Antibody Fv variants against an S1 motif domain-containing protein

The target was an S1 motif domain-containing protein, or one domain of it: MTKFKCVKSTSSSEYSPKVGDVIEGRIMHVERRGKIEPRILLSKVSDRKDANGNPYFGEGENIPLEGGIWSWEEVK

The starting Fv, numbered sequentially along each chain, was: VH: EVQLVQSGAEVKKPGESLKISCKGSGYNFAFSAIGWVRQMPGKGLEWMGIIWIADSDIRYSPSFQGQVTISADKSISTAYLQWSSLKASDTAMYYCARGVGSFHAHHALAYWGQGTLVTVSS VL: QSVLTQPPSVSGAPGQRVTISCTGSSSNIGAGSNVHWYQQLPGTAPKLLIYGNKYRPSGVPDRFSGSKSGTSASLAITGLQSEDEADYYCQSYDELLDTAVFGGGTKLTVL

Modelled complex:
């Protein structure tokens, strides 16, 4: 399992990950709109909570590595 | 307490313009998203589009792209849905709703306005 | 044609368990998009019932539960009560249409 640090965030949500936040997962690739995109497959339920006290990210969800609301870089 | 209060019912004729409003209170409006949902009489829910308020990022369902305009005014915590030329087929209930604000709840609508009934008839 | 398919109606007696299916495709639920569920009581605005496949907002009782598998999702209601008589909608995101989509809705009748 690899850790990824948020390096860009365009979200205005107070519950969204911020630059510097760390998540854990592995790179996977998915076909979306006829293209193959890299994504992070999350290995843990997020410690970050939403307005209902539920996890912001669920285990086994995948998120874009880059090009969306956030960009992530591997932590060595 | 989070509340979304929509403008009152409208009776219009085809070809007229209309702008309905959705005013939020009890939370930080600028840190939220407002979605718009249509429900035609006796029918199901239809996603129209969403605005993320802080960045003014607006995304329309393909069925509504070019048919309506979604906007917001942060200074008065109000989102808008607007038509330049109404059709009889625009007769429906229109809801605004606020997102939950978590990733796995992306596009989920947690807090709903009471709805605005729009009737368009000759 | 709804992108997400739900049965038009389901029914159950008080105290029973019912399930409502939501069948999508590889461009929405099958692409990993989360599923949300709404309850609409007669004459009222919809209410968020389940989000992120299985999470309940504060105030929603645990007799409502959700799950997702493959290209489909399911809402389960246990201990059915007369006030559960309502329309239920699933919602997900479709990657090809690049928009959120609702299911066609399911009318639940409590016998």
């Amino acid at each position: 399992m690899t850790k990824f640090k948020c390096v860009k965030s365009t979200s205005s949500s107070e519950y969204s990950p911020k630059v510097g936040d760390v998540i854990e997962g592995r790179i996977m690739h998915v076909e979306r709109r006829g293209k193959i995109e890299p994504r992070i497959l999350l290995s843990k339920v997020s410690d970050r909570k939403d307005a209902n006290g539920n996890p912001y990210f669920g285990e086994g969800e995948n998120i874009p590595l880059e090009g969306g609301i956030w960009s992530w870089e591997e932590v060595k | 307490e989070v509340q979304l209060v929509q403008s009152g019912a409208e009776v219009k004729k085809p070809g007229e313009s209309l702008k309905i409003s959705c005013k939020g209170s009890g939370y930080n409006f600028a840190f939220s998203a407002i979605g718009w949902v249509r429900q035609m009489p006796g029918k199901g829910l239809e996603w129209m589009g969403i605005i993320w308020i802080a960045d003014s990022d607006i995304r329309y369902s393909p069925s509504f792209q070019g048919q309506v305009t979604i906007s917001a005014d942060k200074s008065i915590s109000t989102a808008y849905l607007q038509w330049s030329s109404l059709k009889a087929s625009d007769t429906a209930m229109y809801y605004c709703a606020r997102g939950v604000g978590s990733f796995h709840a992306h596009h989920a609508l947690a807090y709903w306005g009471q709805g605005t009934l729009v009737t368009v008839s000759s | 044609q709804s992108v997400l398919t739900q049965p038009p109606s389901v029914s159950g007696a008080p105290g029973q368990r019912v399930t409502i299916s939501c069948t999508g495709s590889s461009s929405n639920i099958g692409a990993g998009s989360n599923v949300h569920w709404y309850q609409q009581l007669p004459g009222t605005a919809p209410k968020l019932l389940i989000y992120g496949n299985k999470y309940r907002p504060s105030g929603v009782p645990d007799r409502f539960s959700g799950s997702k598998s493959g290209t489909s999702a399911s809402l389960a209601i246990t201990g059915l009560q007369s006030e559960d008589e309502a329309d239920y909608y699933c919602q997900s995101y479709d990657e090809l249409l690049d928009t959120a989509v609702f299911g066609g809705g399911t009318k639940l009748t409590v016998l």

Every structure and binding effect described here was computed, and none came from a measurement.

1. The first round made light-chain Y51R+S58M, in the framework and CDR-L2. The template, meaning the best design so far, was the starting Fv, which could not be placed reliably enough to assign contacts. With both replacements, predicted affinity held about steady, and neither was kept. R51 lay against target Y15, formed a salt bridge with target D50 and hydrogen-bonded to the target P55 backbone, while M58 grazed target A51 and N52. These plausible contacts brought no evident advantage.

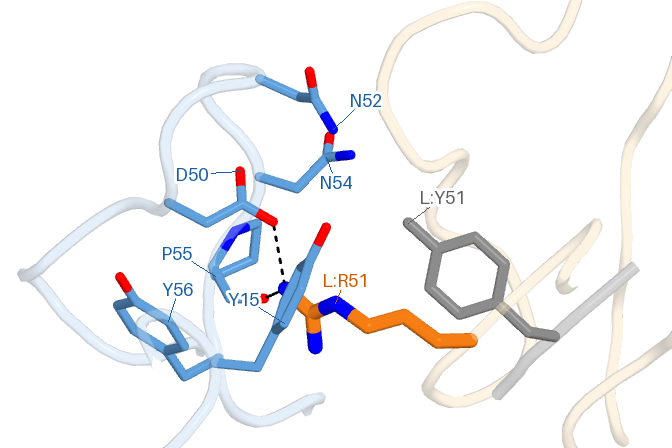
Light-chain Y51R, with the old side chain gray, the new one orange and target residues, including Y15, D50 and P55, blue. The close-ups each come from a single predicted structure, whose polar contacts are dashed; only those that persist from model to model count as bonds in the text.

2. Light-chain N34L+R56S changed CDR-L1 and CDR-L2 residues whose partners were likewise undefined. By the model's reckoning, the variant was about as good a binder as the template, which stayed. It still had no settled position on the target, so there was no chemistry to interpret.

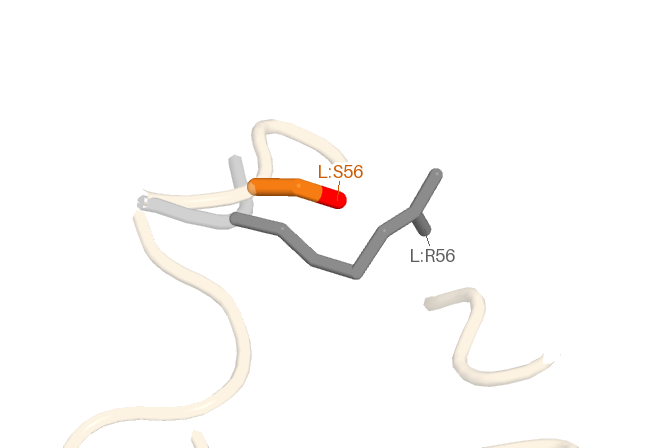
Light-chain R56S, with no target residue near enough to be drawn.

3. Light-chain A31Q+Y51N put amides at CDR-L1 and framework positions with no assignable contacts. Assessed against the target, the variant showed a predicted loss in affinity and was dropped. Its placement remained uncertain, leaving the loss unexplained.

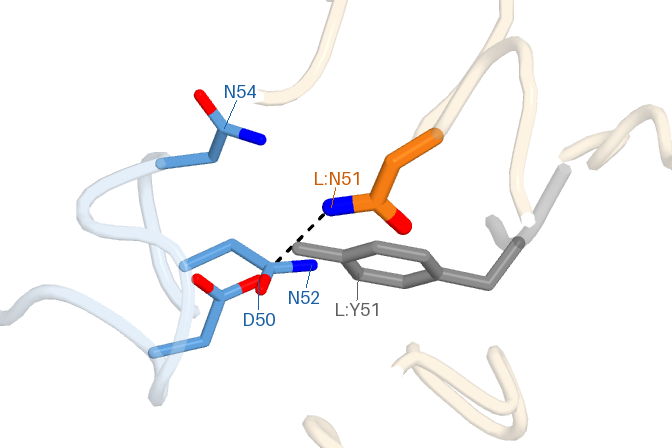
Light-chain Y51N with target D50, N52 and N54.

4. Heavy-chain V100K+F103Y added a charge and a hydroxyl to CDR-H3, where the old residues had no defined partners. When the binder carried this pair, its computed affinity fell, and the template was retained. Without a dependable complex, neither replacement could be singled out as the cause.

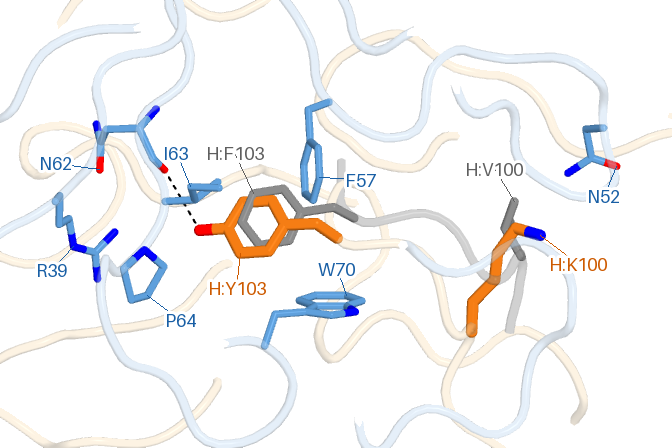
Heavy-chain V100K+F103Y with target residues including F57, I63, P64 and W70.

5. Heavy-chain H106R replaced a CDR-H3 histidine whose contacts were also unknown. The model judged this variant a far stronger binder, and it became the template. R106 rested against target Y15 and formed a salt bridge with target E61. Arginine is longer than histidine and dependably charged, so it probably anchored the loop at this acidic site in a way histidine could not.

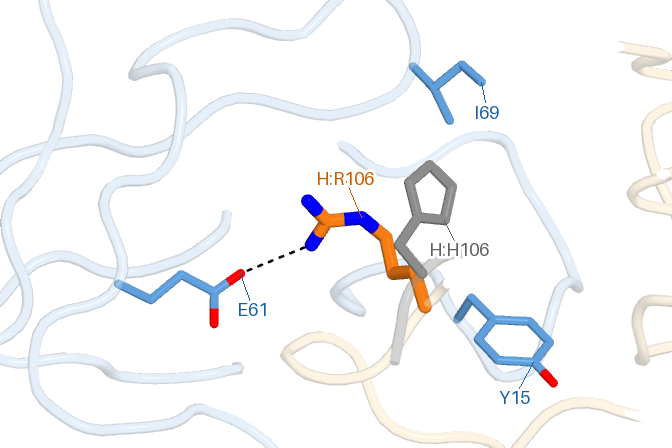
Heavy-chain H106R with target Y15, E61 and I69.

6. Light-chain R56Q+L96F altered residues that hydrogen-bonded through their backbones, R56 in CDR-L2 to target N54 and L96 in CDR-L3 to target R33. The prediction was essentially no change in affinity, and the pair was left behind. Both bonds survived, suggesting that the side chains mattered little where the main chain made the contact.

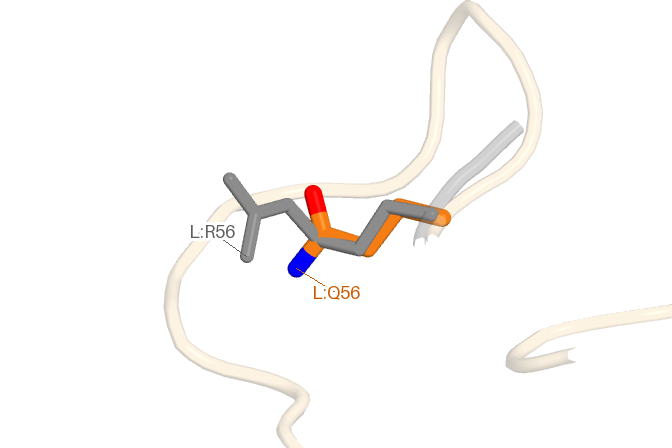
Light-chain R56Q, with no target residue close enough to show.

7. Next came heavy-chain W52F+S102K. W52 in CDR-H2 had leaned on target Y15, and S102 in CDR-H3 on target D50 and Y56. With these replacements, expected affinity fell, so the template stayed. F52 still met target Y15, and K102 added a salt bridge to target D50 and contact with target P55. However, heavy-chain H104 lost its backbone pairing with target Y56, and light-chain Y51 its hydrogen bond to target D50. The long lysine may have displaced its neighbours, though the smaller ring at 52 could also have contributed.

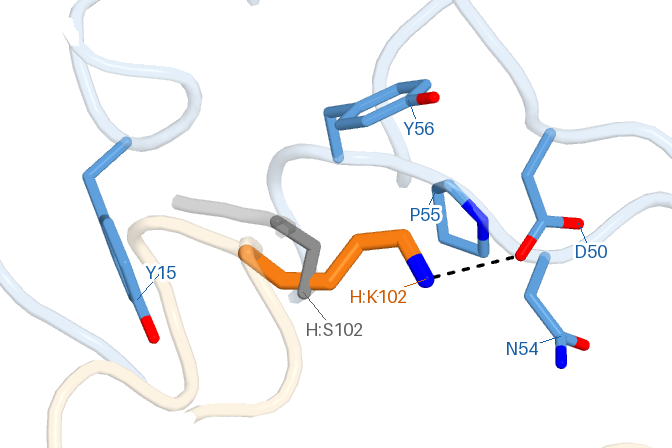
Heavy-chain S102K with target residues including D50, P55 and Y56.

8. This round made heavy-chain F31K + light-chain E95F. F31 in CDR-H1 had touched target S12 and paired backbones with target E14, while E95 in CDR-L3 had formed salt bridges with target R32 and R39. By the model's reckoning, the variant was a stronger binder, and it became the template. K31 preserved the old contacts, whereas F95 gave up the salt bridges to lie against target V30 and R39. Exposed ion pairs often yield little in water, so covering nonpolar surface may have been worth more, although the replacements were not tested separately.

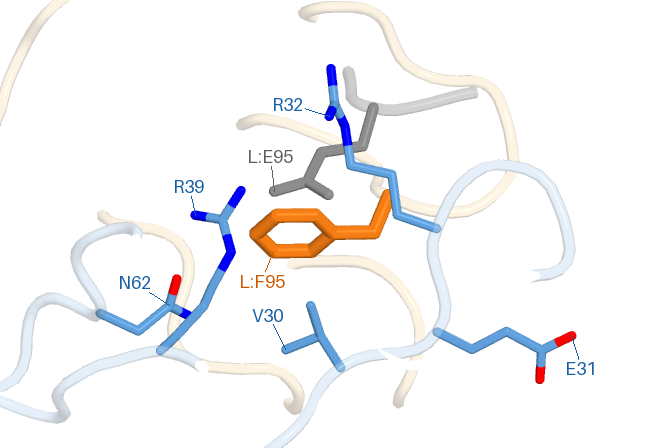
Light-chain E95F with target residues including V30, R32 and R39.

9. Heavy-chain H104W enlarged a CDR-H3 residue that had lain against target Y56, F57, G58 and E61, hydrogen-bonded to the target P55 backbone and paired backbones with target Y56. Set against the target, the variant showed a computed loss in affinity and was discarded. W104 kept the packing and the bond to target P55, but the backbone pairing disappeared, as did a bond from heavy-chain S102 to the target Y56 backbone. The bulky indole probably pushed the main chains out of alignment.

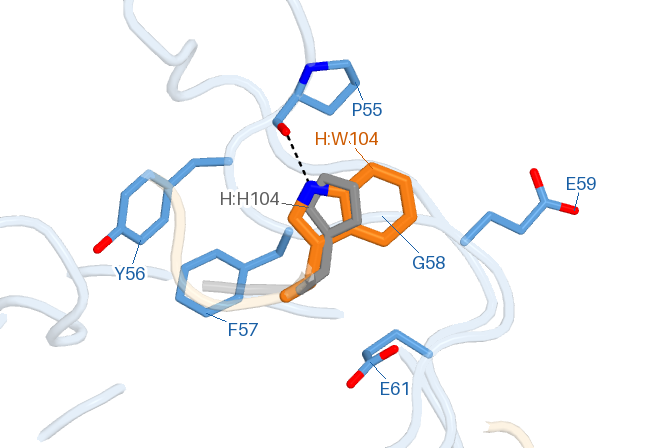
Heavy-chain H104W with target residues including P55, Y56, F57 and E61.

10. In heavy-chain G99S + light-chain A31V, the CDR-H3 glycine had only brushed target E14 and Y15, and the alanine's backbone had bonded to target N62. With both replacements, modelled affinity stayed about level, and the template was unchanged. V31 kept its bond. S99 settled against target Y15 and made a backbone hydrogen bond to it, while heavy-chain V100 lost its own, so the changes may have cancelled.

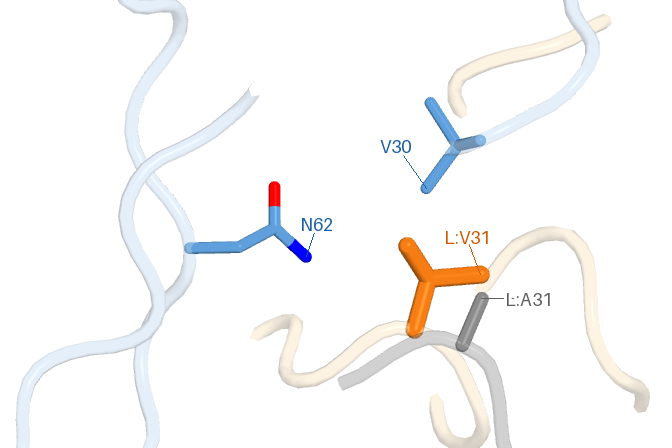
Light-chain A31V with target V30 and N62.

11. Heavy-chain F103Y+H104I changed adjacent CDR-H3 residues that both paired backbones with target Y56. F103 had sat among target P17, Y56, F57, I63, P64 and W70, and H104 along target P55 to G58 and E61. The model rated the variant a stronger binder, making it the new template. Y103 kept much of the hydrophobic environment, touched target E61 and hydrogen-bonded to the target N62 backbone. I104 packed against only target Y56 and G58, but the backbone pairing held at both positions. The hydroxyl may have secured the ring while isoleucine favored an extended main chain. Neither earned sole credit, particularly as F103Y had accompanied a predicted loss in round 4, with another partner and template.

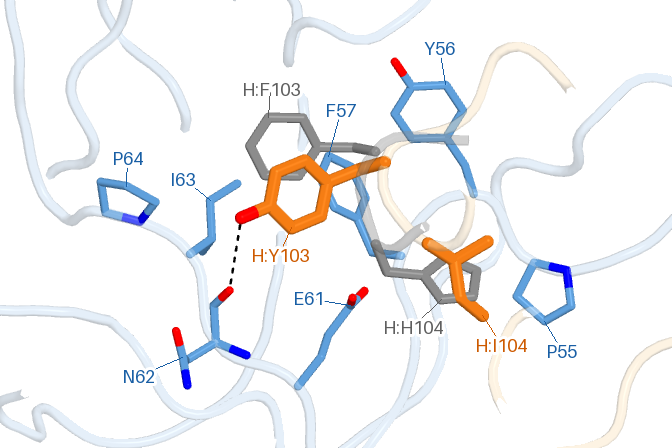
Heavy-chain F103Y+H104I with target residues including Y56, F57, N62 and I63.

12. Heavy-chain I104E + light-chain F95K put charges where I104 had met target Y56 and G58, and F95 had covered target V30 and R39. The predicted result was a large loss in affinity, and the variant was rejected. It could no longer be positioned reliably. Plausibly, E104 was repelled by target E61 and K95 by target R32 and R39, with nonpolar packing sacrificed at both sites.

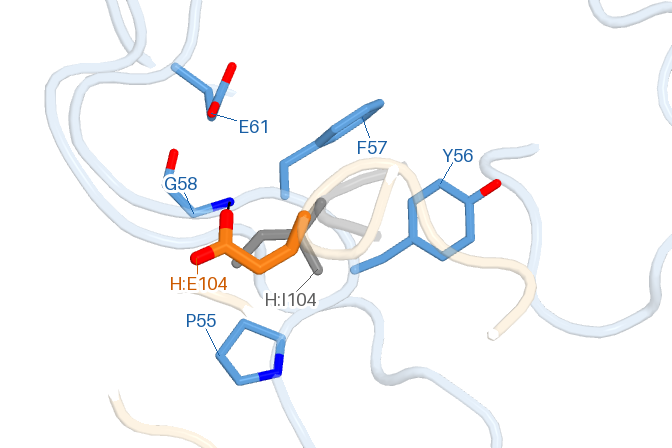
Heavy-chain I104E with target residues including Y56, G58 and E61.

13. Heavy-chain I104V + light-chain Y51R shortened the same isoleucine and replaced a tyrosine that hydrogen-bonded to target D50, N52 and N54. When the binder carried both, predicted affinity fell sharply, and the template stood. V104 touched target Y56 and E61 but lost the backbone pairing. R51 formed a salt bridge with target D50 and bonded to the target P55 backbone, but the tyrosine's hydrogen bonds vanished, along with those from light-chain S58 to target N52. Either disruption could have been responsible. Y51R had seemed harmless in round 1, perhaps because that template had no settled interface to disturb.

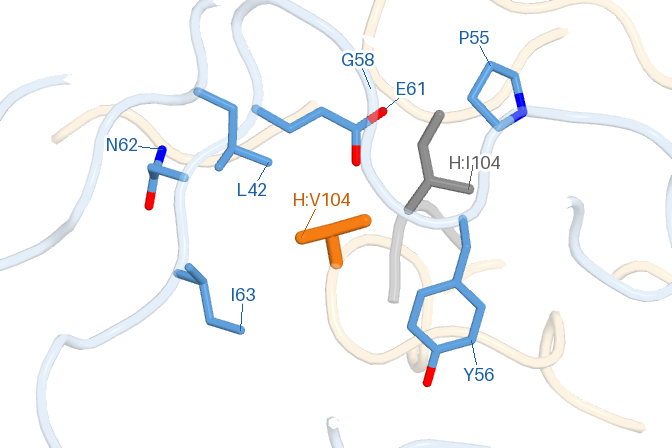
Heavy-chain I104V with target residues including Y56, G58 and E61.

14. In heavy-chain R59Y + light-chain N34R, the CDR-H2 arginine had sat near the like charges of target R32 and R33, and the asparagine had hydrogen-bonded to target E61. By the model's estimate, the variant was a weaker binder than the template and was not kept. Y59 found no consistent partner. R34 formed a salt bridge with target E61, while heavy-chain I104 shifted from target Y56 and G58 to F57. Another arginine at the glutamate already engaged by heavy-chain R106 may have crowded CDR-H3, though its effect was not isolated.

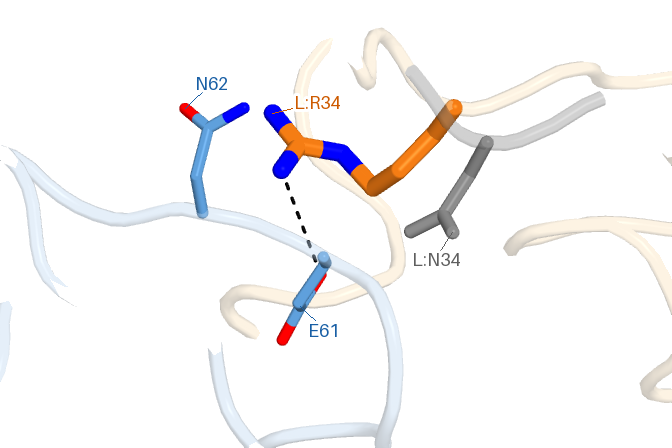
Light-chain N34R with target E61 and N62.

15. Heavy-chain S102R replaced a serine resting on target Y56. Assessed against the target, the variant showed a large predicted loss in affinity and was set aside. R102 kept that contact and gained a salt bridge with target D50, but heavy-chain Y103 lost its packing against target Y56, and light-chain Y51 its bond to target N52. Together with the lysine in round 7, this suggested that a long cation here reached target D50 at its neighbours' expense.

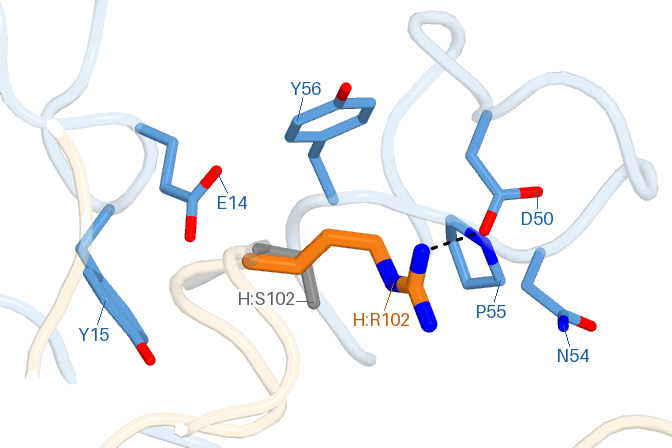
Heavy-chain S102R with target residues including Y15, D50 and Y56.

The best design overall came from round 11 and was predicted to bind far more strongly than the start. It carried heavy-chain F31K+F103Y+H104I+H106R and light-chain E95F: VH: EVQLVQSGAEVKKPGESLKISCKGSGYNFAKSAIGWVRQMPGKGLEWMGIIWIADSDIRYSPSFQGQVTISADKSISTAYLQWSSLKASDTAMYYCARGVGSYIARHALAYWGQGTLVTVSS VL: QSVLTQPPSVSGAPGQRVTISCTGSSSNIGAGSNVHWYQQLPGTAPKLLIYGNKYRPSGVPDRFSGSKSGTSASLAITGLQSEDEADYYCQSYDFLLDTAVFGGGTKLTVL

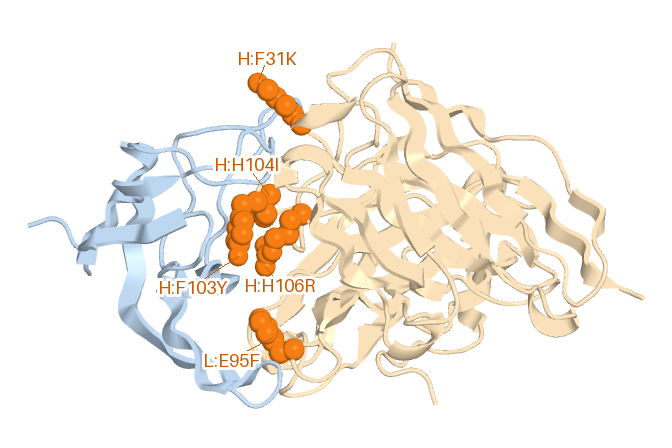
The final complex, with the target pale blue, the binder pale orange and side chains differing from the start as orange spheres.

The predictions favored an interface built around heavy-chain CDR-H3. The clearest preference was arginine at 106, paired with target E61. Nearby, they favored a small residue at 102, tyrosine at 103 against target F57, I63 and W70, and isoleucine at 104, the last two adopted together and both pairing backbones with target Y56. Heavy-chain K31, W52 and R98 held the target's S12 to Y15 loop, although their individual worth was not established.

On the light chain, the favored arrangement had Y51 hydrogen-bonding to the target's D50 to N54 loop, a neutral N34 beside target E61, and an aromatic residue at 95 over target V30 and R39. Light-chain D98, never varied, supplied the countercharge for target R32 and R33.

The predictions argued against long cations at heavy-chain 102 and tryptophan at heavy-chain 104. Less certainly, since the replacements came in pairs, they disfavored glutamate or valine at heavy-chain 104 and positive charges at light-chain 34, 51 and 95. A new salt bridge was no guarantee of better predicted binding when it came at the cost of the backbone pairing or packing around target Y56.